# Shaping a nanobody against a Rieske domain-containing protein

A tryptophan in a loop, with a leucine beside it and a phenylalanine nearby, marked this site on the Rieske domain-containing protein of Actinomadura rubrobrunea. None of the nanobodies described here was made or assayed, and all structures and binding effects were predictions.

Target sequence: MTASDRVRVSVSTGATRCERRTCPFTAMISIHINDRSINRTYDMCWLHWRNLVALHANGGASVHYEDQAVELIARAN

Starting nanobody: QVQLVESGGGLVQAGGSLRLSCAASGSSLRLSDVGWYRQAPGKQRELVAAITRGGMTGYADSVKGRFTLSRDNAKNTVYLQMNSLKPEDTAVYYCNVDSSRDYWGQGTQVTVSS

Folding the sequences together gives this model.
């Protein structure tokens, strides 16, 4: 079921700062982690979102990208 | 492992300009995000500007409108154009690939006199 994906990547819904410590950039990507004992959402900038997703994916977590996030990521690449 | 060499620093009067270069060897920057950081004595290293592999840029509020990033993949180099420099911009400047915590070059000193 799609709700069982451990990592879900979406476009950030607010003008919030990136949650990487000391990062000055606006968040653009929202990452919901439901993996092991973690169940929370992180707002991340273009520089820091990939490392967080990779951390969980390398541990075996399934990752789902919402359509709007796919479009945003393609434009930035 | 990418080896990075920062260059272009120097002494400049307030209001002046410098262009920093981040040149890579051993590996291409084409598929990498590059961040410019600075560290003043006694302070933590801070991210001031970043450019994605697709060319999108981001800037800290303290440098917006004054600093401009660009990349030249043919030369395997990222540039930081720094205009309207202030004494507060004085620091050692470092470039970094893909937000690596472990791989830092020697940096390039920027000193802005009043």
């Amino acid at each position: 079921m799609t709700a069982s994906d451990r990592v879900r990547v979406s476009v950030s819904t607010g003008a919030t700062r990136c949650e990487r410590r000391t990062c000055p950039f606006t968040a653009m990507i929202s990452i919901h982690i439901n993996d092991r004992s973690i169940n929370r959402t992180y707002d991340m900038c273009w520089l820091h979102w990939r490392n967080l997703v990779a951390l969980h994916a390398n541990g075996g977590a399934s990752v789902h990208y919402e359509d709007q996030a796919v479009e945003l990521i393609a434009r930035a690449n | 492992q990418v080896q990075l060499v920062e260059s272009g620093g120097g002494l400049v009067q307030a209001g002046g300009s410098l262009r920093l270069s981040c040149a890579a060897s051993g590996s291409s920057l084409r598929l990498s995000d590059v961040g410019w950081y600075r560290q003043a004595p006694g302070k933590q290293r801070e991210l001031v500007a970043a450019i994605t592999r697709g060319g999108m840029t981001g800037y800290a509020d303290s440098v917006k409108g004054r600093f401009t990033l660009s990349r030249d993949n043919a030369k395997n180099t990222v540039y930081l154009q720094m205009n309207s420099l202030k004494p507060e911009d004085t620091a050692v400047y470092y470039c970094n690939v893909d937000s690596s915590r472990d791989y830092w070059g020697q940096g390039t000193q920027v000193t802005v006199s009043s």

Numbering ran sequentially along each chain, not by an antibody scheme. The tryptophan, target W46, lay against the binder's CDR2, which also reached target A76. The binder's framework covered target P24 and F25, CDR1 met target R50, and CDR3 approached target L47 and R20. Each mutant was built on the current lead, the best design up to that point, and all replacements were in the binder.

## CDR2 and its neighboring loops

The first mutant, G58I/Y59K, changed two CDR2 residues that only grazed target F25. Predicted affinity fell. No reliable pose emerged, so the contacts could not show which replacement was responsible.

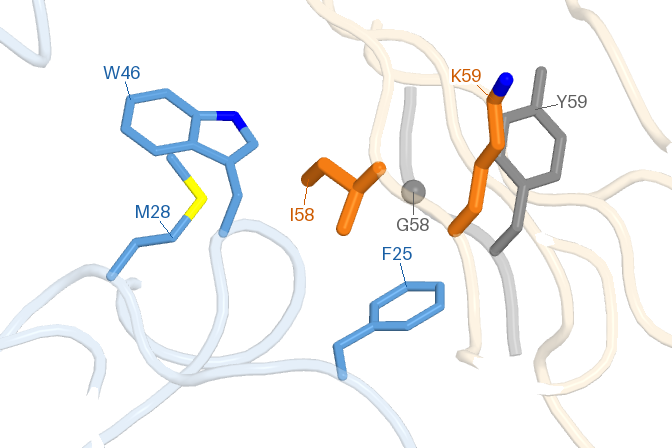
G58I/Y59K near target F25, M28 and W46, with old side chains in gray, new ones in orange and target residues in blue. Each close-up shows one of several predicted models, with close polar atoms joined by dashes; the text follows the consensus of the predictions, so the two can differ.

In T52L/G54L, the original threonine had rested on target W46, and both original residues had hydrogen-bonded to the backbone of target A76. The pair was predicted to be deleterious, and the binder could not be placed with confidence. Leucine may have been too bulky where the two backbones came so close.

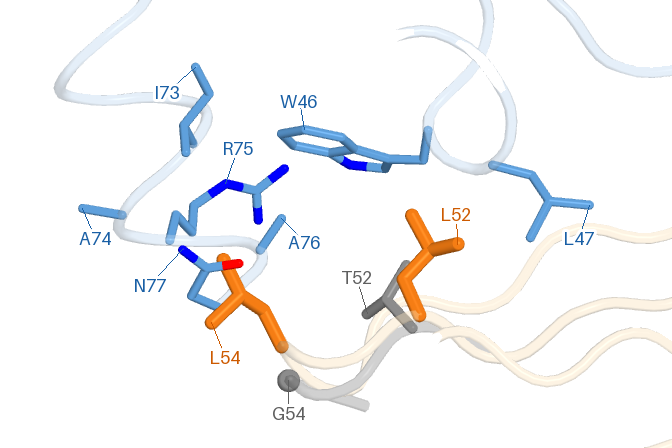
T52L/G54L laid onto the earlier pose, beside target W46, L47 and I73 through N77.

G54Q/R101H replaced the same glycine, backbone partner of target A76, and a CDR3 arginine that sat near the like charge of target R20. Computed binding went down, with no dependable model of the complex. Any relief of repulsion was perhaps outweighed by the loss of glycine, which can adopt backbone angles that other residues resist.

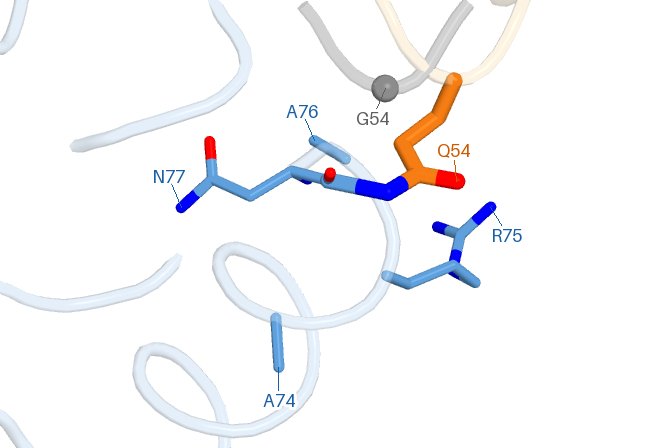
G54Q beside target A74, R75, A76 and N77.

Binder D33 formed a salt bridge with target R50, while binder T52 touched target W46 and A76. Changing both, as D33N/T52L, was expected to hurt. The pose was uncertain, and the lost charge could not be separated from the lost hydroxyl as a cause.

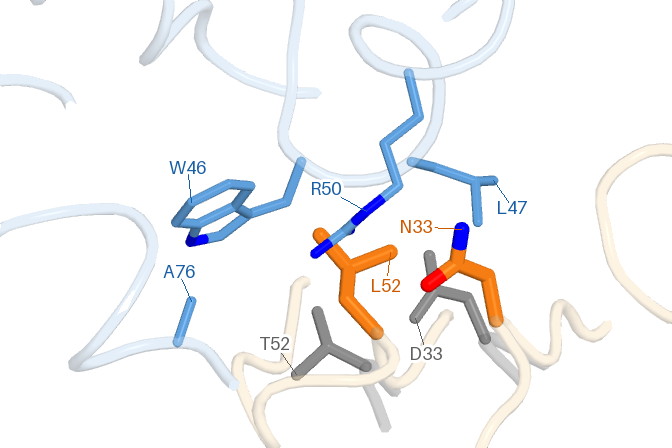
D33N/T52L superimposed on the earlier pose, with target W46, L47, R50 and A76.

G58R/S99A altered the glycine at the edge of target F25 and a serine hydrogen-bonded to the backbone of target L47. It was predicted to be neutral, and the starting design remained the current lead. Binder R58 lay against target F25 and W46, and binder A99 against target L47, so added packing may have offset the missing hydrogen bond.

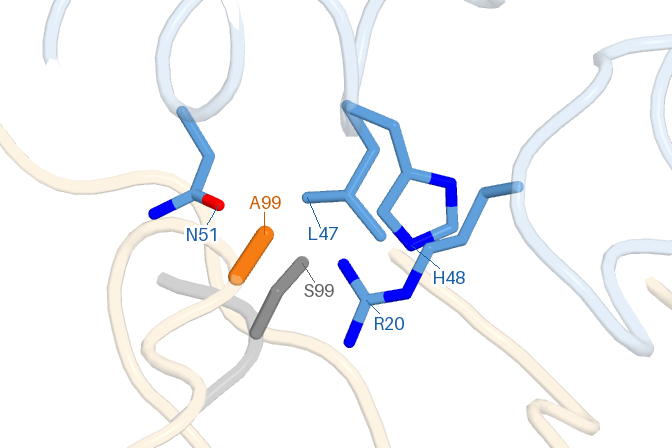
S99A among target R20, L47, H48 and N51.

T52W/M56E replaced two residues that each contacted target W46 and A76. This mutant was inferior by the score and had no trustworthy pose. An oversized ring at 52 or a charge against a nonpolar surface at 56 could each have been the cause.

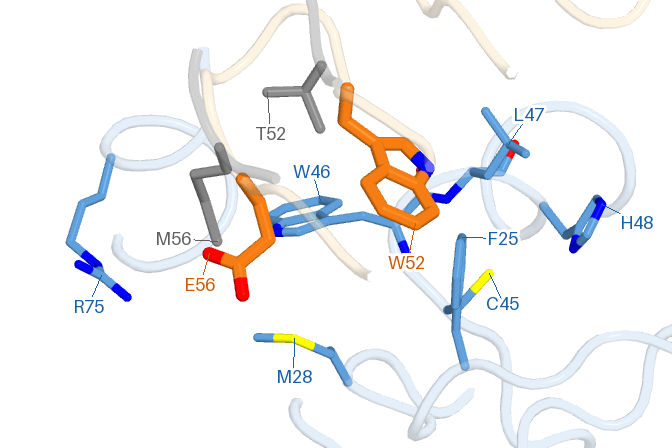
T52W/M56E laid onto the earlier pose, near target F25, M28, W46, L47 and R75.

R53W/Y59W put tryptophans in place of an arginine that leaned on the like-charged target R50 and a tyrosine that brushed target F25. Predicted affinity dropped. Without a credible pose, the contacts offered no explanation.

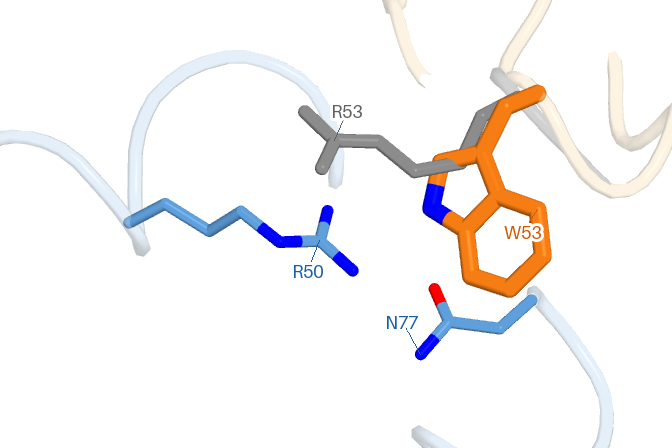
R53W overlaid on the earlier pose, with target R50 and N77.

In M56I/G58D, the methionine had covered target W46 and A76, and the glycine had scarcely reached target F25. Computed binding went up sharply, and this mutant became the current lead. Binder I56 kept the contact with target A76, while binder D58 packed against target F25 and hydrogen-bonded to the backbone of target T26. Farther off, binder D98 gained a backbone hydrogen bond to target N51. The aspartate plausibly anchored a loose edge of the interface, although neither replacement was tried alone.

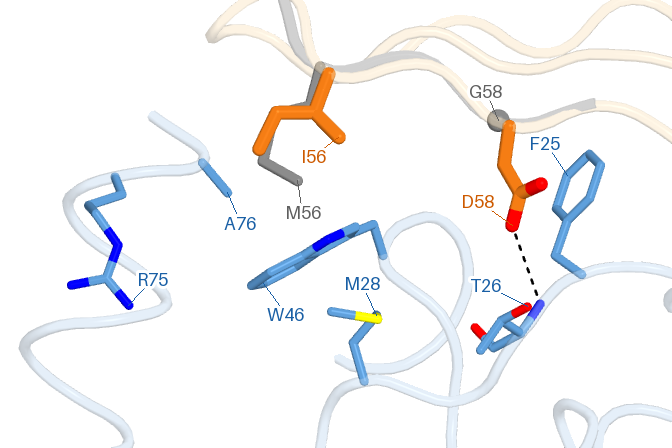
M56I/G58D with target F25, T26, M28, W46, R75 and A76.

## CDR3 beside target N51

D98E/S99T modestly enlarged two residues that made hydrogen bonds with target N51 and L47, respectively. Predicted affinity stayed about level, and the pair was not kept. Binder E98 added a hydrogen bond to target N51 and packing on target L47, but binder T99 lost the serine's bond. Gain and loss may have canceled.

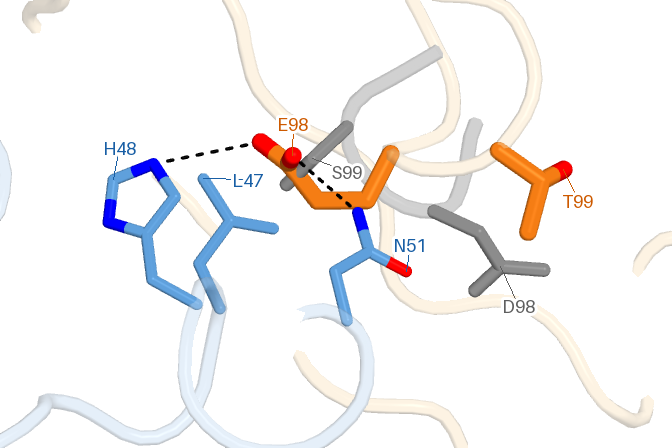
D98E/S99T next to target L47, H48 and N51.

## CDR1 and CDR2 around target W46

D33N/I56P changed the salt-bridge partner of target R50 and the isoleucine on target A76. It was predicted to be strongly deleterious. The pose shifted, with binder N33 on target L47 and binder P56 on target W46 and A76. The salt bridge disappeared, and the binder's own L47 lost touch with target L47. Proline may have distorted CDR2, though the asparagine could also have contributed.

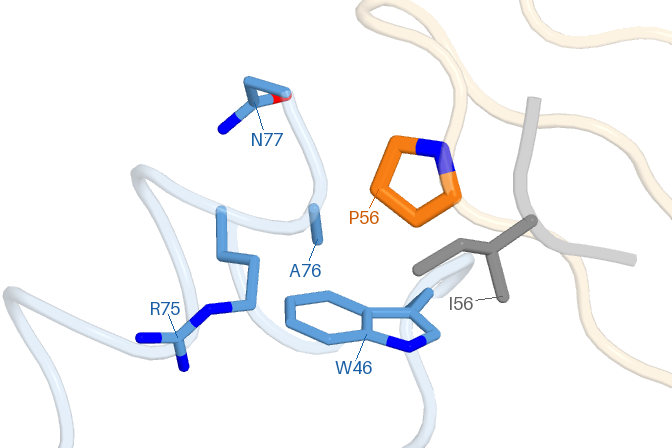
I56P near target W46, R75, A76 and N77.

T52N/D58R replaced the residues hydrogen-bonded to the backbones of target A76 and T26. Computed binding went down steeply, and no convincing pose was found. Arginine at 58 had been tolerated in an earlier pair, but here it displaced an aspartate, so the cost probably lay in what was removed at one or both positions.

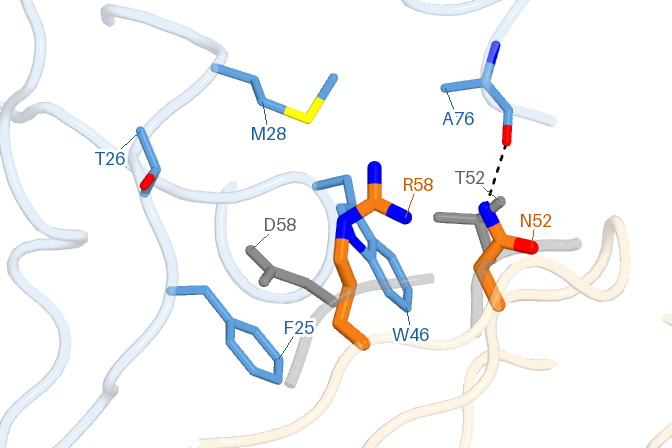
T52N/D58R with target F25, T26, M28, W46 and A76.

Both residues changed in G54M/I56R had contacted target A76. The mutant was far inferior by the score. Binder M54 touched target N77 but lacked the glycine's backbone bond, and binder R56 lay on target W46 and A76. The hydrogen bonds from binder D58 to target T26 and from binder S99 to target L47 also vanished, suggesting that bulk in this turn disturbed the wider interface.

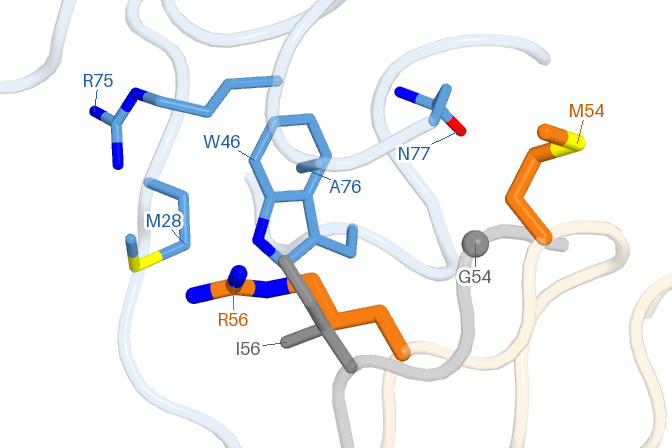
G54M/I56R beside target M28, W46, R75, A76 and N77.

G35A/R53Y altered a CDR1 glycine that skimmed target L47 and the arginine next to target R50. Predicted affinity fell a long way. The complex could not be modelled reliably, which left the cause open.

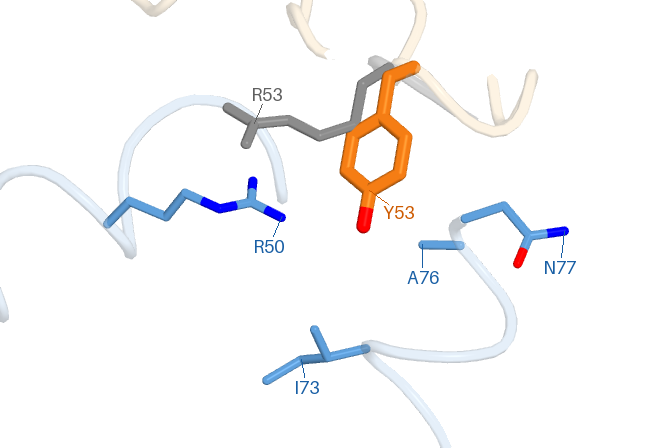
R53Y with target R50, I73, A76 and N77.

G35R/I56F placed larger side chains at that glycine near target L47 and at the isoleucine on target A76. The combination was expected to hurt badly. Binder R35 reached target L47, and binder F56 spread over target W46, R75 and A76. However, binder L47 parted from target L47, and binder D98 lost its bond to target N51. The added bulk may have bought local contacts at the expense of overall fit.

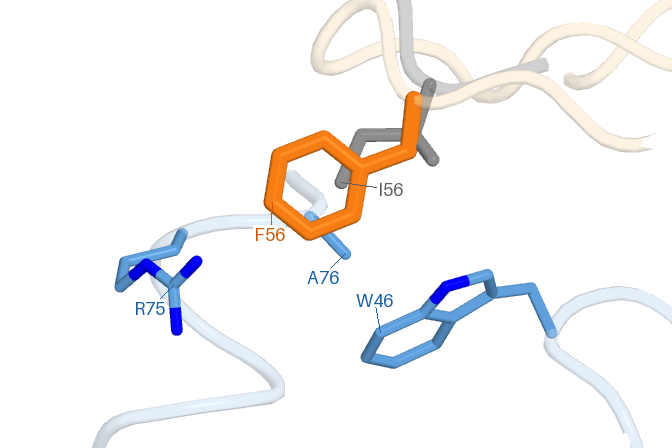
I56F against target W46, R75 and A76.

## The loops flanking target L47

In D33T/S99D, the aspartate had paired with target R50, and the serine had bonded to the backbone of target L47. The mutant was predicted to be beneficial and took over as the current lead. Binder T33 packed against target W46 and L47 and hydrogen-bonded to the tryptophan's backbone. Binder D99 formed a salt bridge with target R20 and a hydrogen bond with target H48. Elsewhere, binder R53 left target R50, and binder D58 bonded further to target T26. Better charge matching and closer packing probably outweighed the old salt bridge, but the credit could not be divided.

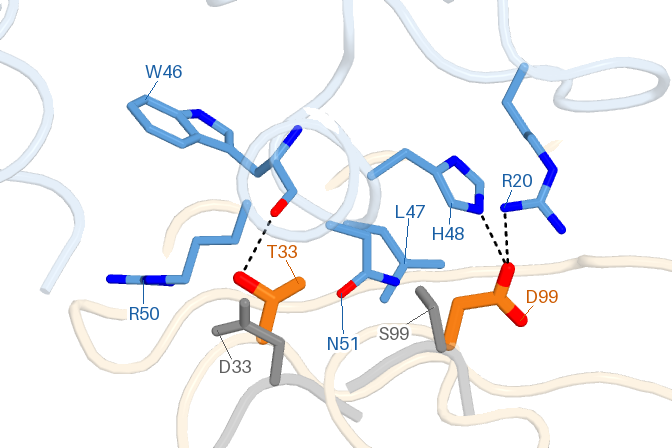
D33T/S99D among target R20, W46, L47, H48, R50 and N51.

D58R/D99G exchanged two aspartates, one engaging target F25 and T26 and the other target R20, L47 and H48. Computed binding went far down, and the binder had no well-defined placement. This suggested that at least one carboxylate was an important anchor.

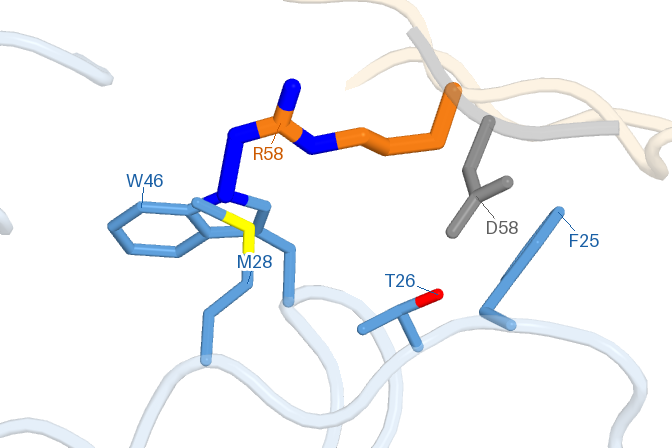
D58R near target F25, T26, M28 and W46.

## The F25 patch and the rim of the target site

A50F/D58Q changed an alanine resting on target F25 and the aspartate that contacted target F25 and T26. It was inferior to the current lead by the score. Binder F50 touched target F25, W46 and L47, and binder Q58 extended to target M28 but kept only the backbone bond to target T26. Binder T33 lost its packing on target L47, as did binder L47 on target C23. The larger residues may have crowded their neighbors out of position.

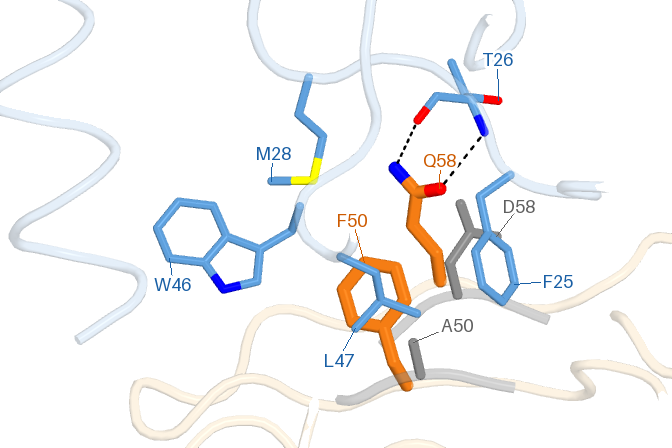
A50F/D58Q with target F25, T26, M28, W46 and L47.

G35S/R53Y replaced the glycine at the fringe of target L47 and the arginine that by then rested on target N77. Predicted affinity hardly moved, and the current lead stood. Binder S35 met target L47, and binder Y53 stayed on target N77. A salt bridge gained between binder D61 and target R17 may have balanced the loss of binder T33's contacts with target W46. Tyrosine at 53 was thus tolerable here, although both its partner and its background differed from those of G35A/R53Y.

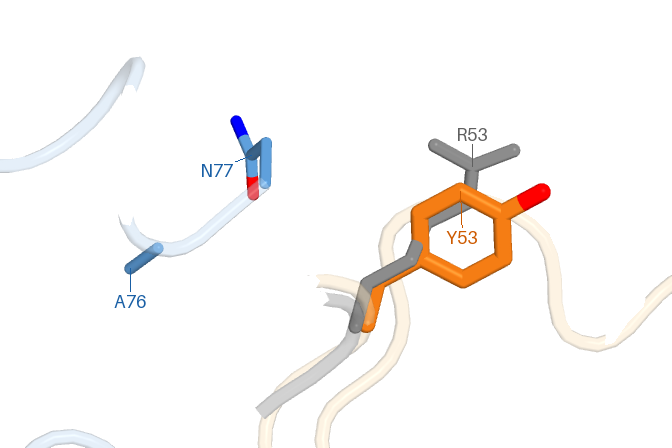
R53Y beside target A76 and N77.

A50S/Y59F added a hydroxyl to the alanine on target F25 and removed one from the tyrosine that just reached the same ring. The pair was predicted to be neutral and was not carried forward. Both contacts persisted, which suggested that neither hydroxyl mattered much.

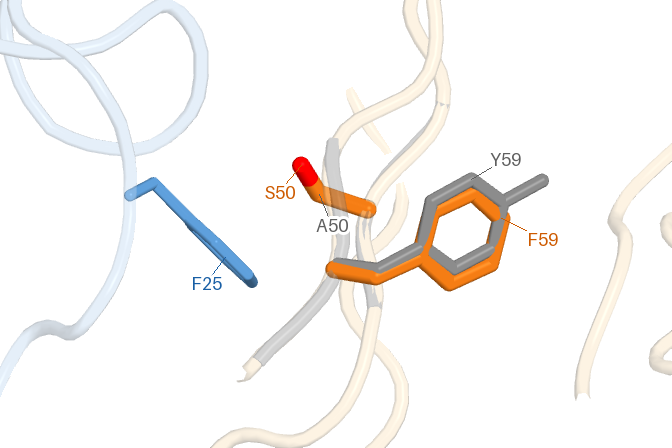
A50S/Y59F next to target F25.

## The whole interface

The best design carried D33T/M56I/G58D/S99D. It was far superior to the starting nanobody by the score, and its interface was predicted with confidence.

Final sequence: QVQLVESGGGLVQAGGSLRLSCAASGSSLRLSTVGWYRQAPGKQRELVAAITRGGITDYADSVKGRFTLSRDNAKNTVYLQMNSLKPEDTAVYYCNVDDSRDYWGQGTQVTVSS

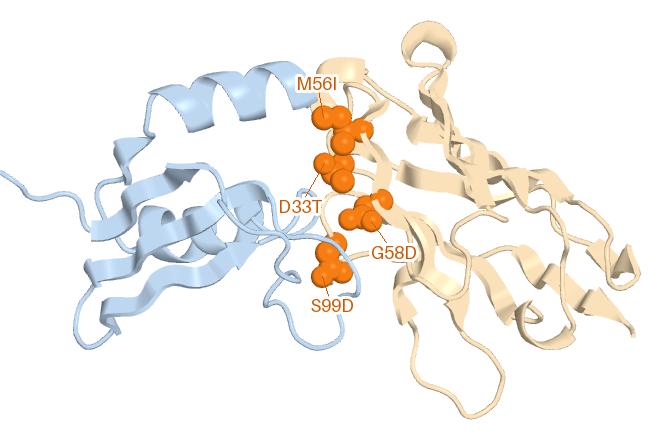
The final complex, with the target in pale blue, the binder in pale orange and the side chains that differ from the start as orange spheres.

The predictions favored compact side chains over the target's nonpolar patch. Binder T33 and T52 combined packing on target W46 with hydrogen bonds to the target backbone, while binder G54 and I56 held target A76. Binder L47, A50 and A60 covered the stretch from target C23 to F25, with serine also tolerated at 50. At the polar edges, the predictions favored aspartates: binder D58 facing target T26, and binder D99 facing target R20 and H48.

They disfavored every mutant that replaced binder T52 or G54, as well as those with proline, a charged residue or an aromatic ring at 56, asparagine at 33, phenylalanine at 50, or the loss of aspartate at 58. Because replacements came in pairs, these remained inferences about individual positions. Overall, computed binding was best with short side chains that met specific polar partners, and extra bulk was best avoided where it could displace existing contacts.